Biochemist: A helical proline sits at the heart of this site, on a SWIM domain zinc finger protein from Pyrobaculum.

The target sequence is: MPRNRRIGYTTGKNRRPNGDPLRIALDRLRRDFPGKSRSWVKRALFRLPHVREVREGLYVVEGVRELGDWKPLYQVWWSAREGRWECTCYYSTFGWRRRRGICTHVASVLLYRRFKRAVEAVENRPVYFASAEVECVDVKVRGALEHRVVPLEQSDTILDCGKRRRFAVYVVSAEPEVEILCDNAPVKLQGVKVSYKVAKALLQDAQRGDAP

The starting minibinder, 74 residues long, is: MAAAEEWTKEEVEAFEEYMEYYKEMLGDLKDYVEENDDDGDDDEETQRLLKRAMEFFKRRKEEGKRIKRRRRRR

A model of the two together, with the target as the first chain:
Amino acid sequence: MPRNRRIGYTTGKNRRPNGDPLRIALDRLRRDFPGKSRSWVKRALFRLPHVREVREGLYVVEGVRELGDWKPLYQVWWSAREGRWECTCYYSTFGWRRRRGICTHVASVLLYRRFKRAVEAVENRPVYFASAEVECVDVKVRGALEHRVVPLEQSDTILDCGKRRRFAVYVVSAEPEVEILCDNAPVKLQGVKVSYKVAKALLQDAQRGDAP
Amino acid sequence: MAAAEEWTKEEVEAFEEYMEYYKEMLGDLKDYVEENDDDGDDDEETQRLLKRAMEFFKRRKEEGKRIKRRRRRR
Repeated sequence: MPRNRRIGYTTGKNRRPNGDPLRIALDRLRRDFPGKSRSWVKRALFRLPHVREVREGLYVVEGVRELGDWKPLYQVWWSAREGRWECTCYYSTFGWRRRRGICTHVASVLLYRRFKRAVEAVENRPVYFASAEVECVDVKVRGALEHRVVPLEQSDTILDCGKRRRFAVYVVSAEPEVEILCDNAPVKLQGVKVSYKVAKALLQDAQRGDAP
Repeated sequence: MAAAEEWTKEEVEAFEEYMEYYKEMLGDLKDYVEENDDDGDDDEETQRLLKRAMEFFKRRKEEGKRIKRRRRRR
């Protein structure tokens, strides 16, 4: 039964170019624990929405009754002394549970950490944001990660097609120097280094018409 | 305890960022479930688990709205 194509390509059309952070985290979990069953992975996956970082290094996983949890809350932390992840569920009556491996509460925390890291890597990626106003018949942007070309509010109708019009151009680029083409004439801009998250917010503000 | 419930601007921003992580995670989770739904034999359990996750997210979102209202009234 084919299964690989839907995961990777369903989200890539108008989404992040890096793929899905959850898929990245799941692939890593499966790679780190190849002997764990599909059921174990599924249990960790559905605990993930209930994970919360309380402070650096300390996690809380709210109990999920559908997954057999009878306590309302579990704590998960890294024990430097023991060299492993610990969970309050390991404090059952038998200390041997601490040595058997990894519960799905811990696994969900590992998923959370990898998921957060994947999202942060995408959103913290340094990019360059540039903007300009130009008066052109035709505006082209090459080599940008994302761009927007916004007619200024003084442009009244589509019947101005073929006339020189004023545009606000916004560009997100991987390179500090950004080039746009105004009627095939290059206009070079210097981008301001920002995070990808900030650049996307600036593009969204431009689309709302809040820019001059 | 009431004083501990008032959040700074930085704490509100951190909470909103956290909620964006969860929103993205739940979207990906929903897509994953739909793409693997042809397994068949535990579809009802999977849907219950997804529903519980969505309810948890909604509860956290409502908590954030209440905290923002308190901060605004200062």

How are its mutants judged?

Structural biologist: Every structure and outcome is computed, so each verdict reflects a predicted interface rather than a measurement. Two binder helices face the target, and each mutant is compared with the current lead, the best design so far.

Biochemist: Take Leu50Tyr in the binder's second helix, where leucine only grazes target Phe46.

Structural biologist: It comes out behind in the prediction, with no reliable placement on the target. Perhaps the hydroxyl is poorly accommodated there.

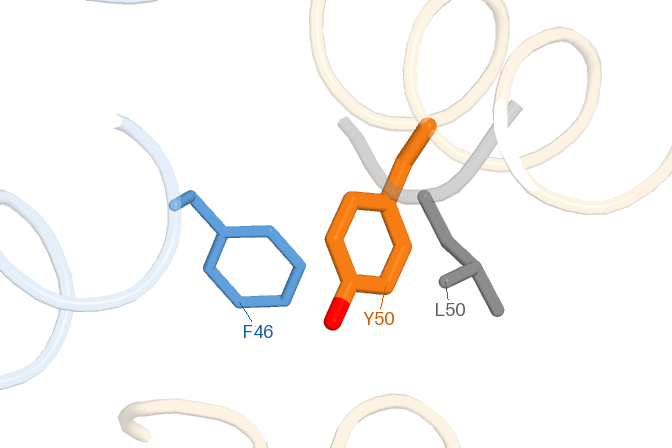
Leu50Tyr is overlaid on the earlier pose near target Phe46, with the old side chain gray, the new one orange and target residues blue. In every panel, a dashed line is a polar contact in that particular model; the text goes by what most predictions agree on, which may be fewer bonds.

Biochemist: What about Ala14Gln + Asp28His in the first helix? Ala14 makes no lasting contact, while Asp28 lies against target Asp20 and Leu22.

Structural biologist: The pair is predicted to bind better and becomes the current lead. His28 hydrogen-bonds to target Arg16 and Asp20 and rests against Pro21, Leu22 and Phe115, while Gln14 stays unengaged. Relieving repulsion between the aspartates probably helps, though neither edit is tested alone.

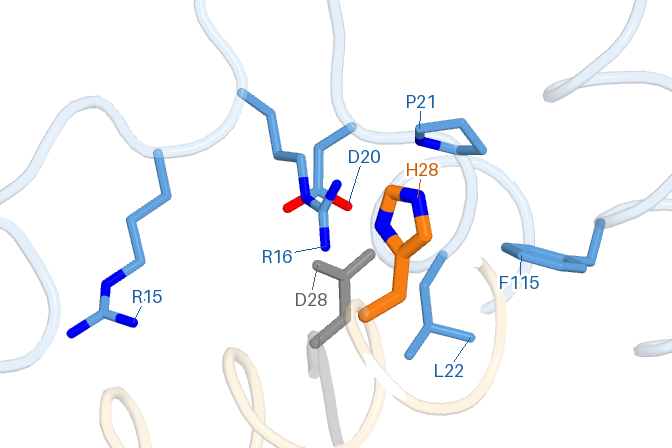
Asp28His is shown with target Arg16, Asp20, Leu22 and Phe115.

Biochemist: And Leu50Phe, back at that glancing contact with target Phe46?

Structural biologist: The predicted effect is neutral, so leucine stays. The binder shifts, but the ring still only brushes Phe46, apparently adding little.

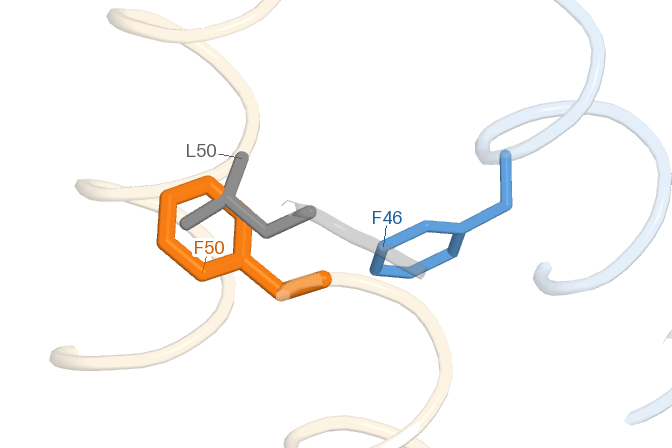
Leu50Phe is shown beside target Phe46.

Biochemist: How does His28Ala + Leu29Trp fare? His28 reaches target Arg16, Asp20, Leu22 and Phe115, and Leu29 meets target Leu45, Phe46 and Pro49.

Structural biologist: It comes out far behind in the prediction and finds no convincing pose. Alanine may leave a gap, or tryptophan may crowd the hydrophobic patch, but the two can't be separated.

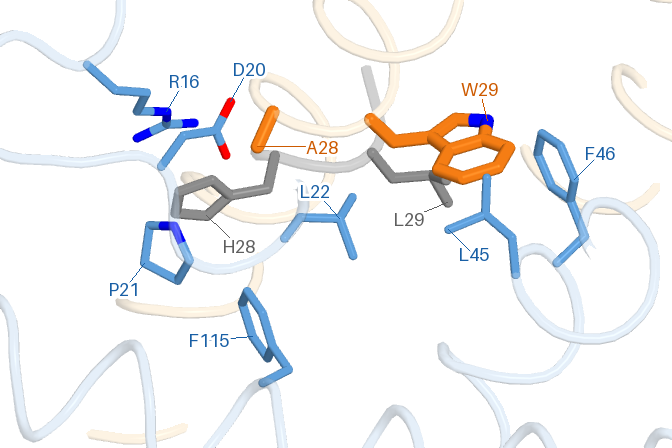
His28Ala + Leu29Trp is overlaid on the earlier pose near target Leu22, Leu45, Phe46 and Phe115.

Biochemist: Binder Tyr21, in the first helix, lies against target Tyr112, Phe115 and Lys116. What does Tyr21Gln do?

Structural biologist: It is predicted to bind worse. Glutamine just skims Lys116, suggesting that this aromatic patch needs a more hydrophobic partner.

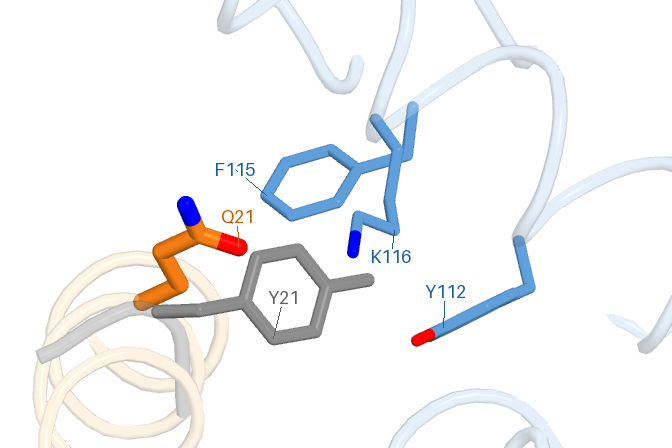
Tyr21Gln is shown with target Tyr112, Phe115 and Lys116.

Biochemist: And Leu49Lys? That second-helix leucine touches target Phe46, Glu66 and Leu67.

Structural biologist: The predicted effect is strongly negative, and the binder's position becomes uncertain. Despite the nearby glutamate, putting a charge between Phe46 and Leu67 probably costs too much.

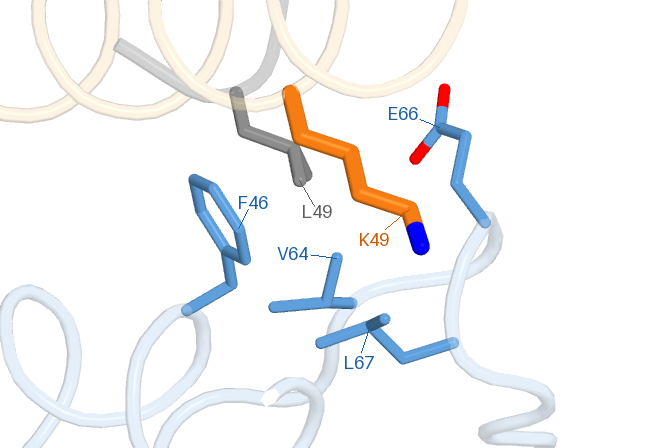
Leu49Lys is shown with target Phe46, Val64, Glu66 and Leu67.

Biochemist: What of Asn36Ala, at a first-helix position with no regular target contact?

Structural biologist: It falls behind in the prediction. Alanine is equally unengaged, yet binder Gly27 and His28 lose hydrogen bonds to target Arg16, and binder Glu34 loses its salt bridge to target Arg15. Contacts at the edited position don't explain this.

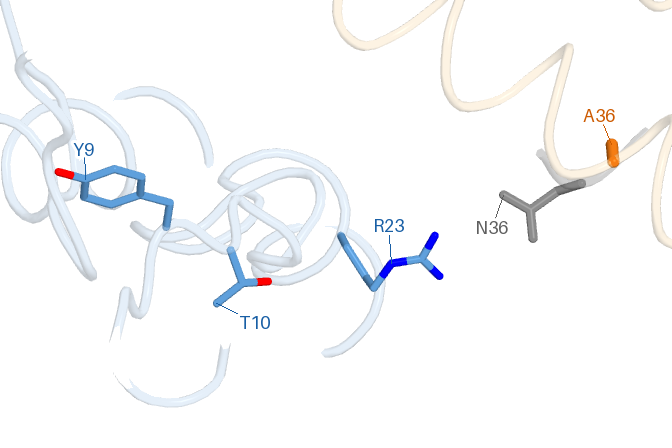
Asn36Ala is shown with target Tyr9, Thr10 and Arg23.

Biochemist: Binder Leu26, also in the first helix, rests on target Pro49. How about Leu26Asn?

Structural biologist: That mutant is predicted to bind far worse, with no dependable pose. Proline's nonpolar ring likely suits leucine better than a short, polar amide.

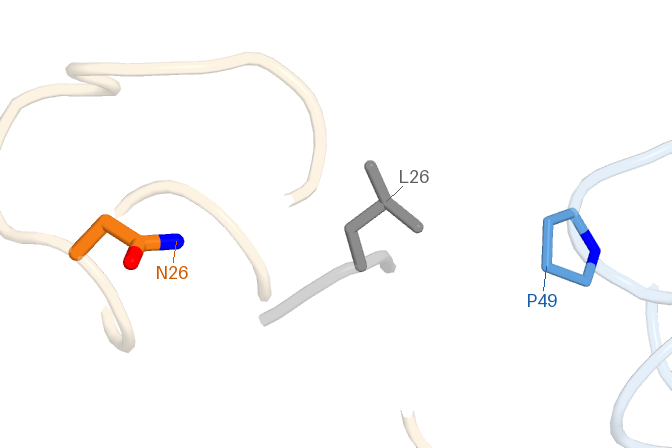
Leu26Asn is overlaid on the earlier pose beside target Pro49.

Biochemist: And Thr46Ala in the second helix? Threonine hydrogen-bonds to target Lys42 and touches target Phe46.

Structural biologist: It comes out ahead in the prediction and is carried forward. Alanine keeps the Phe46 contact without the hydrogen bond. A small nonpolar group may fit the ring better, and alanine also favors helices.

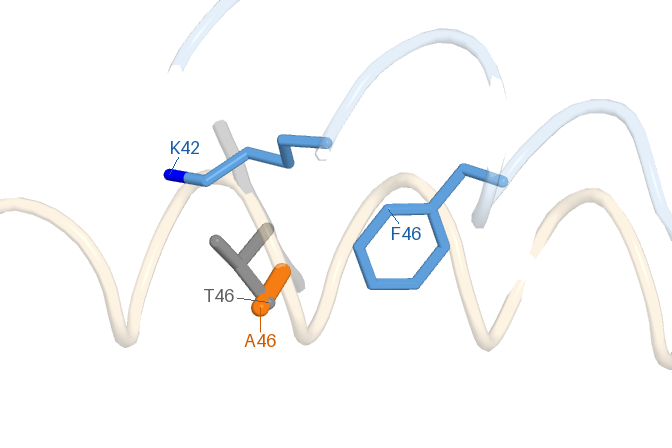
Thr46Ala is shown with target Lys42 and Phe46.

Biochemist: Consider Leu26Tyr + Glu35Asp. Leu26 touches target Pro49, while first-helix Glu35 pairs with target Arg23 and sits near target Asp20.

Structural biologist: Predicted binding is much worse, and no clear pose emerges. Tyrosine may be too bulky, or aspartate may shorten the reach to Arg23 and weaken the helix. Either edit could be responsible.

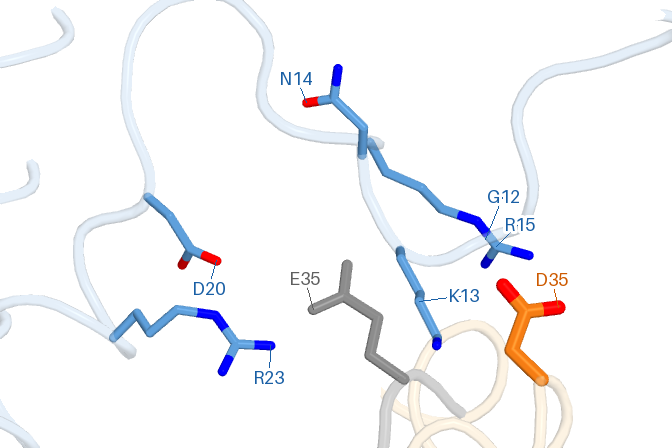
Glu35Asp is overlaid on the earlier pose near target Arg15, Asp20 and Arg23.

Biochemist: What about Tyr22Met + Arg52Ile + Glu63Arg? On the binder, Tyr22 hydrogen-bonds to the backbone of target Pro49, Arg52 forms a salt bridge with target Glu66, and Glu63 has no persistent contact.

Structural biologist: The predicted effect is positive, and all three join the current lead. Met22 only brushes Pro49, Ile52 leans on Glu66, and Arg63 stays unengaged. Binder Glu24 gains contact with target Val119, and binder His28 regains a hydrogen bond to target Asp20. These contacts don't clearly explain the gain, and no single edit earns the credit.

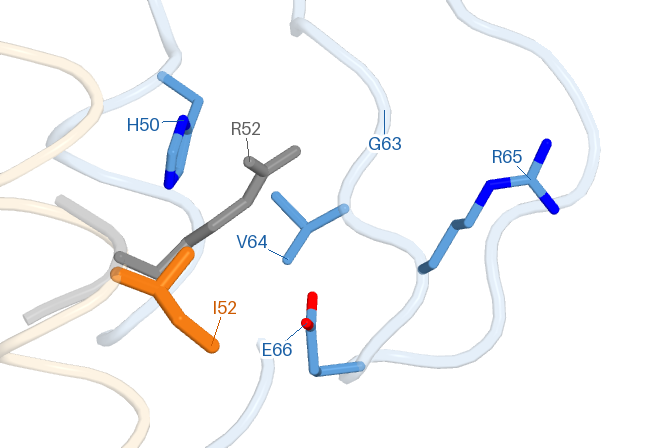
Arg52Ile is shown with target His50, Val64 and Glu66.

Biochemist: And Tyr21Met + Ile52Val? Tyr21 now touches target Tyr112 and Phe115, and Ile52 touches target Glu66.

Structural biologist: It comes out level in the prediction, so neither edit is kept. Methionine reaches target Phe115 and Lys116, and valine retains Glu66. Both seem adequate hydrophobic substitutes.

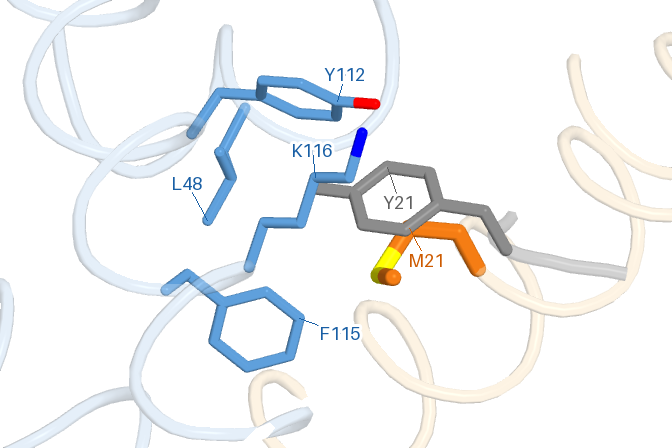
Tyr21Met is shown with target Leu48, Tyr112, Phe115 and Lys116.

Biochemist: What does Tyr21Trp do against those same two target rings?

Structural biologist: Predicted binding is about unchanged, and tyrosine stays. Tryptophan spans target Tyr112, Phe115, Lys116 and Val119, while binder Glu24 loses Val119. Broader coverage apparently brings no net benefit.

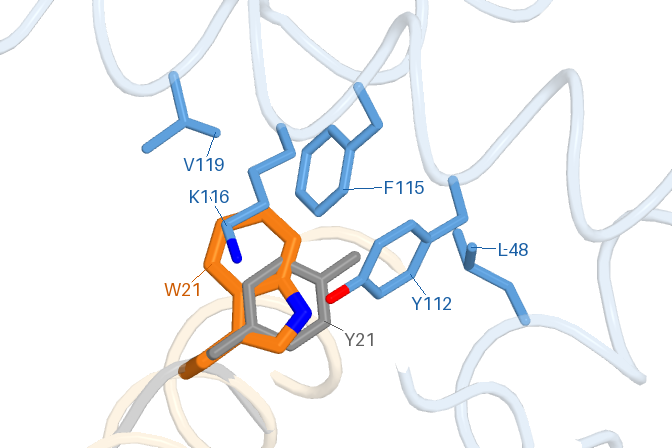
Tyr21Trp is shown with target Tyr112, Phe115, Lys116 and Val119.

Biochemist: And His28Leu? Histidine hydrogen-bonds to target Asp20 and lies against Pro21, Leu22 and Phe115.

Structural biologist: This mutant is predicted to bind better and becomes the current lead. Leucine keeps Leu22 and Phe115, binder Tyr21 gains a hydrogen bond to the backbone of target Leu48, and binder Tyr32 reaches target Phe46. Hydrophobic fit seems to matter more here than the bond to Asp20.

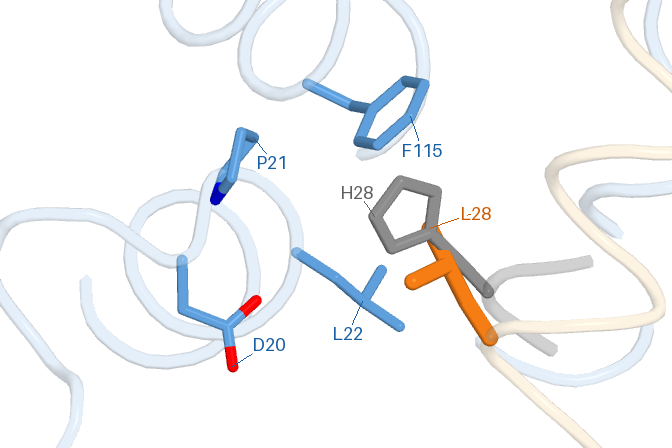
His28Leu is shown with target Asp20, Pro21, Leu22 and Phe115.

Biochemist: How about Asp31Arg, where the first-helix aspartate now lacks a steady target partner?

Structural biologist: The predicted effect is neutral, so aspartate remains. Arginine finds no partner either. The pose shifts, with binder Tyr21 trading target Phe115 and Lys116 for Pro49, and gains may offset losses.

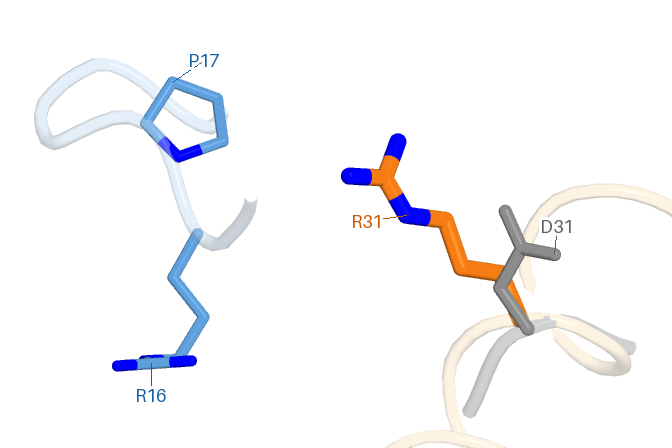
Asp31Arg is shown with target Arg16 and Pro17.

Biochemist: And Tyr21Met + Met25Ile? Tyr21 engages target Leu48, Tyr112, Phe115 and Lys116, and Met25, a turn along, touches target Leu48, Pro49 and Phe115.

Structural biologist: The pair comes out behind in the prediction. Isoleucine keeps the same neighbors, but Met21 loses Leu48, including the hydrogen bond, and binder Tyr32 leaves target Phe46. Tyr21Met appears in an earlier neutral pair, which casts suspicion on the branched isoleucine, though the lead has changed since.

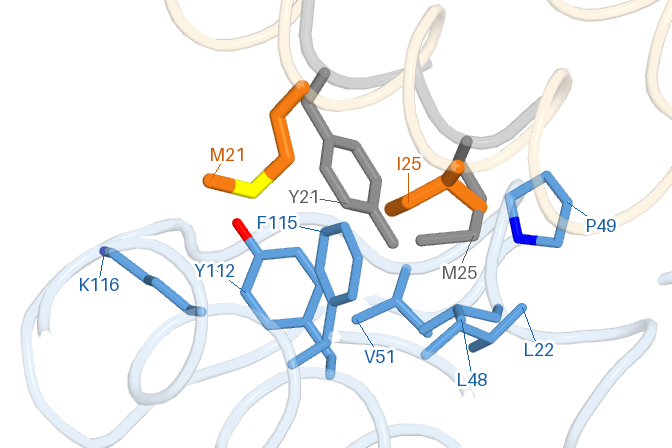
Tyr21Met + Met25Ile is shown with target Leu48, Pro49, Tyr112 and Phe115.

Biochemist: Which design is best overall?

Structural biologist: The one carrying Ala14Gln + Tyr22Met + Asp28Leu + Thr46Ala + Arg52Ile + Glu63Arg, which is predicted to bind far better than the start.

Its sequence is: MAAAEEWTKEEVEQFEEYMEYMKEMLGLLKDYVEENDDDGDDDEEAQRLLKIAMEFFKRRKERGKRIKRRRRRR

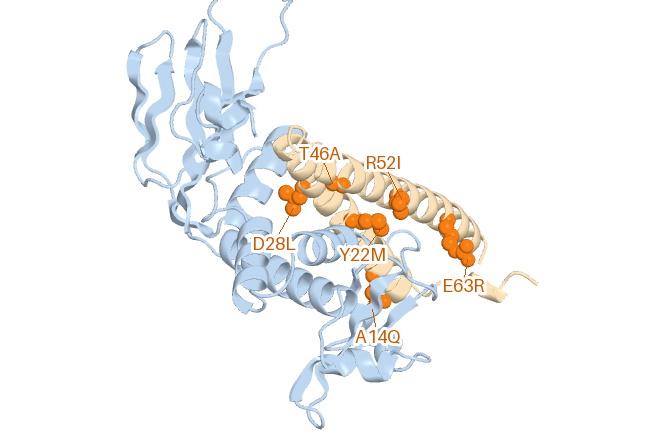
The final complex shows the target pale blue, the binder pale orange and the side chains that differ from the start as orange spheres.

Biochemist: So what does this target want from a binder?

Structural biologist: The predictions favor a hydrophobic face spanning both helices. Binder Met25, Leu26, Leu29 and Ala53 surround target Pro49, while binder Leu29, Tyr32, Leu49 and a small Ala46 cover target Phe46. Binder position 28 does best with leucine against target Leu22 and Phe115. Position 21 wants a sizeable hydrophobic side chain, with tyrosine and tryptophan faring alike. At the rim, binder Asp42 and Glu45 pair with target Lys42, and binder Arg60 with target Glu62, though no edit tests those bridges.

The predictions argue against polar amides at binder positions 21 and 26, lysine at 49, tyrosine at 50 and, for unclear reasons, alanine at 36. Combined edits more tentatively discourage aspartate at 28 and bulky rings at 26 or 29. At positions 28 and 46, they favor a well-fitted nonpolar side chain even at the cost of a hydrogen bond.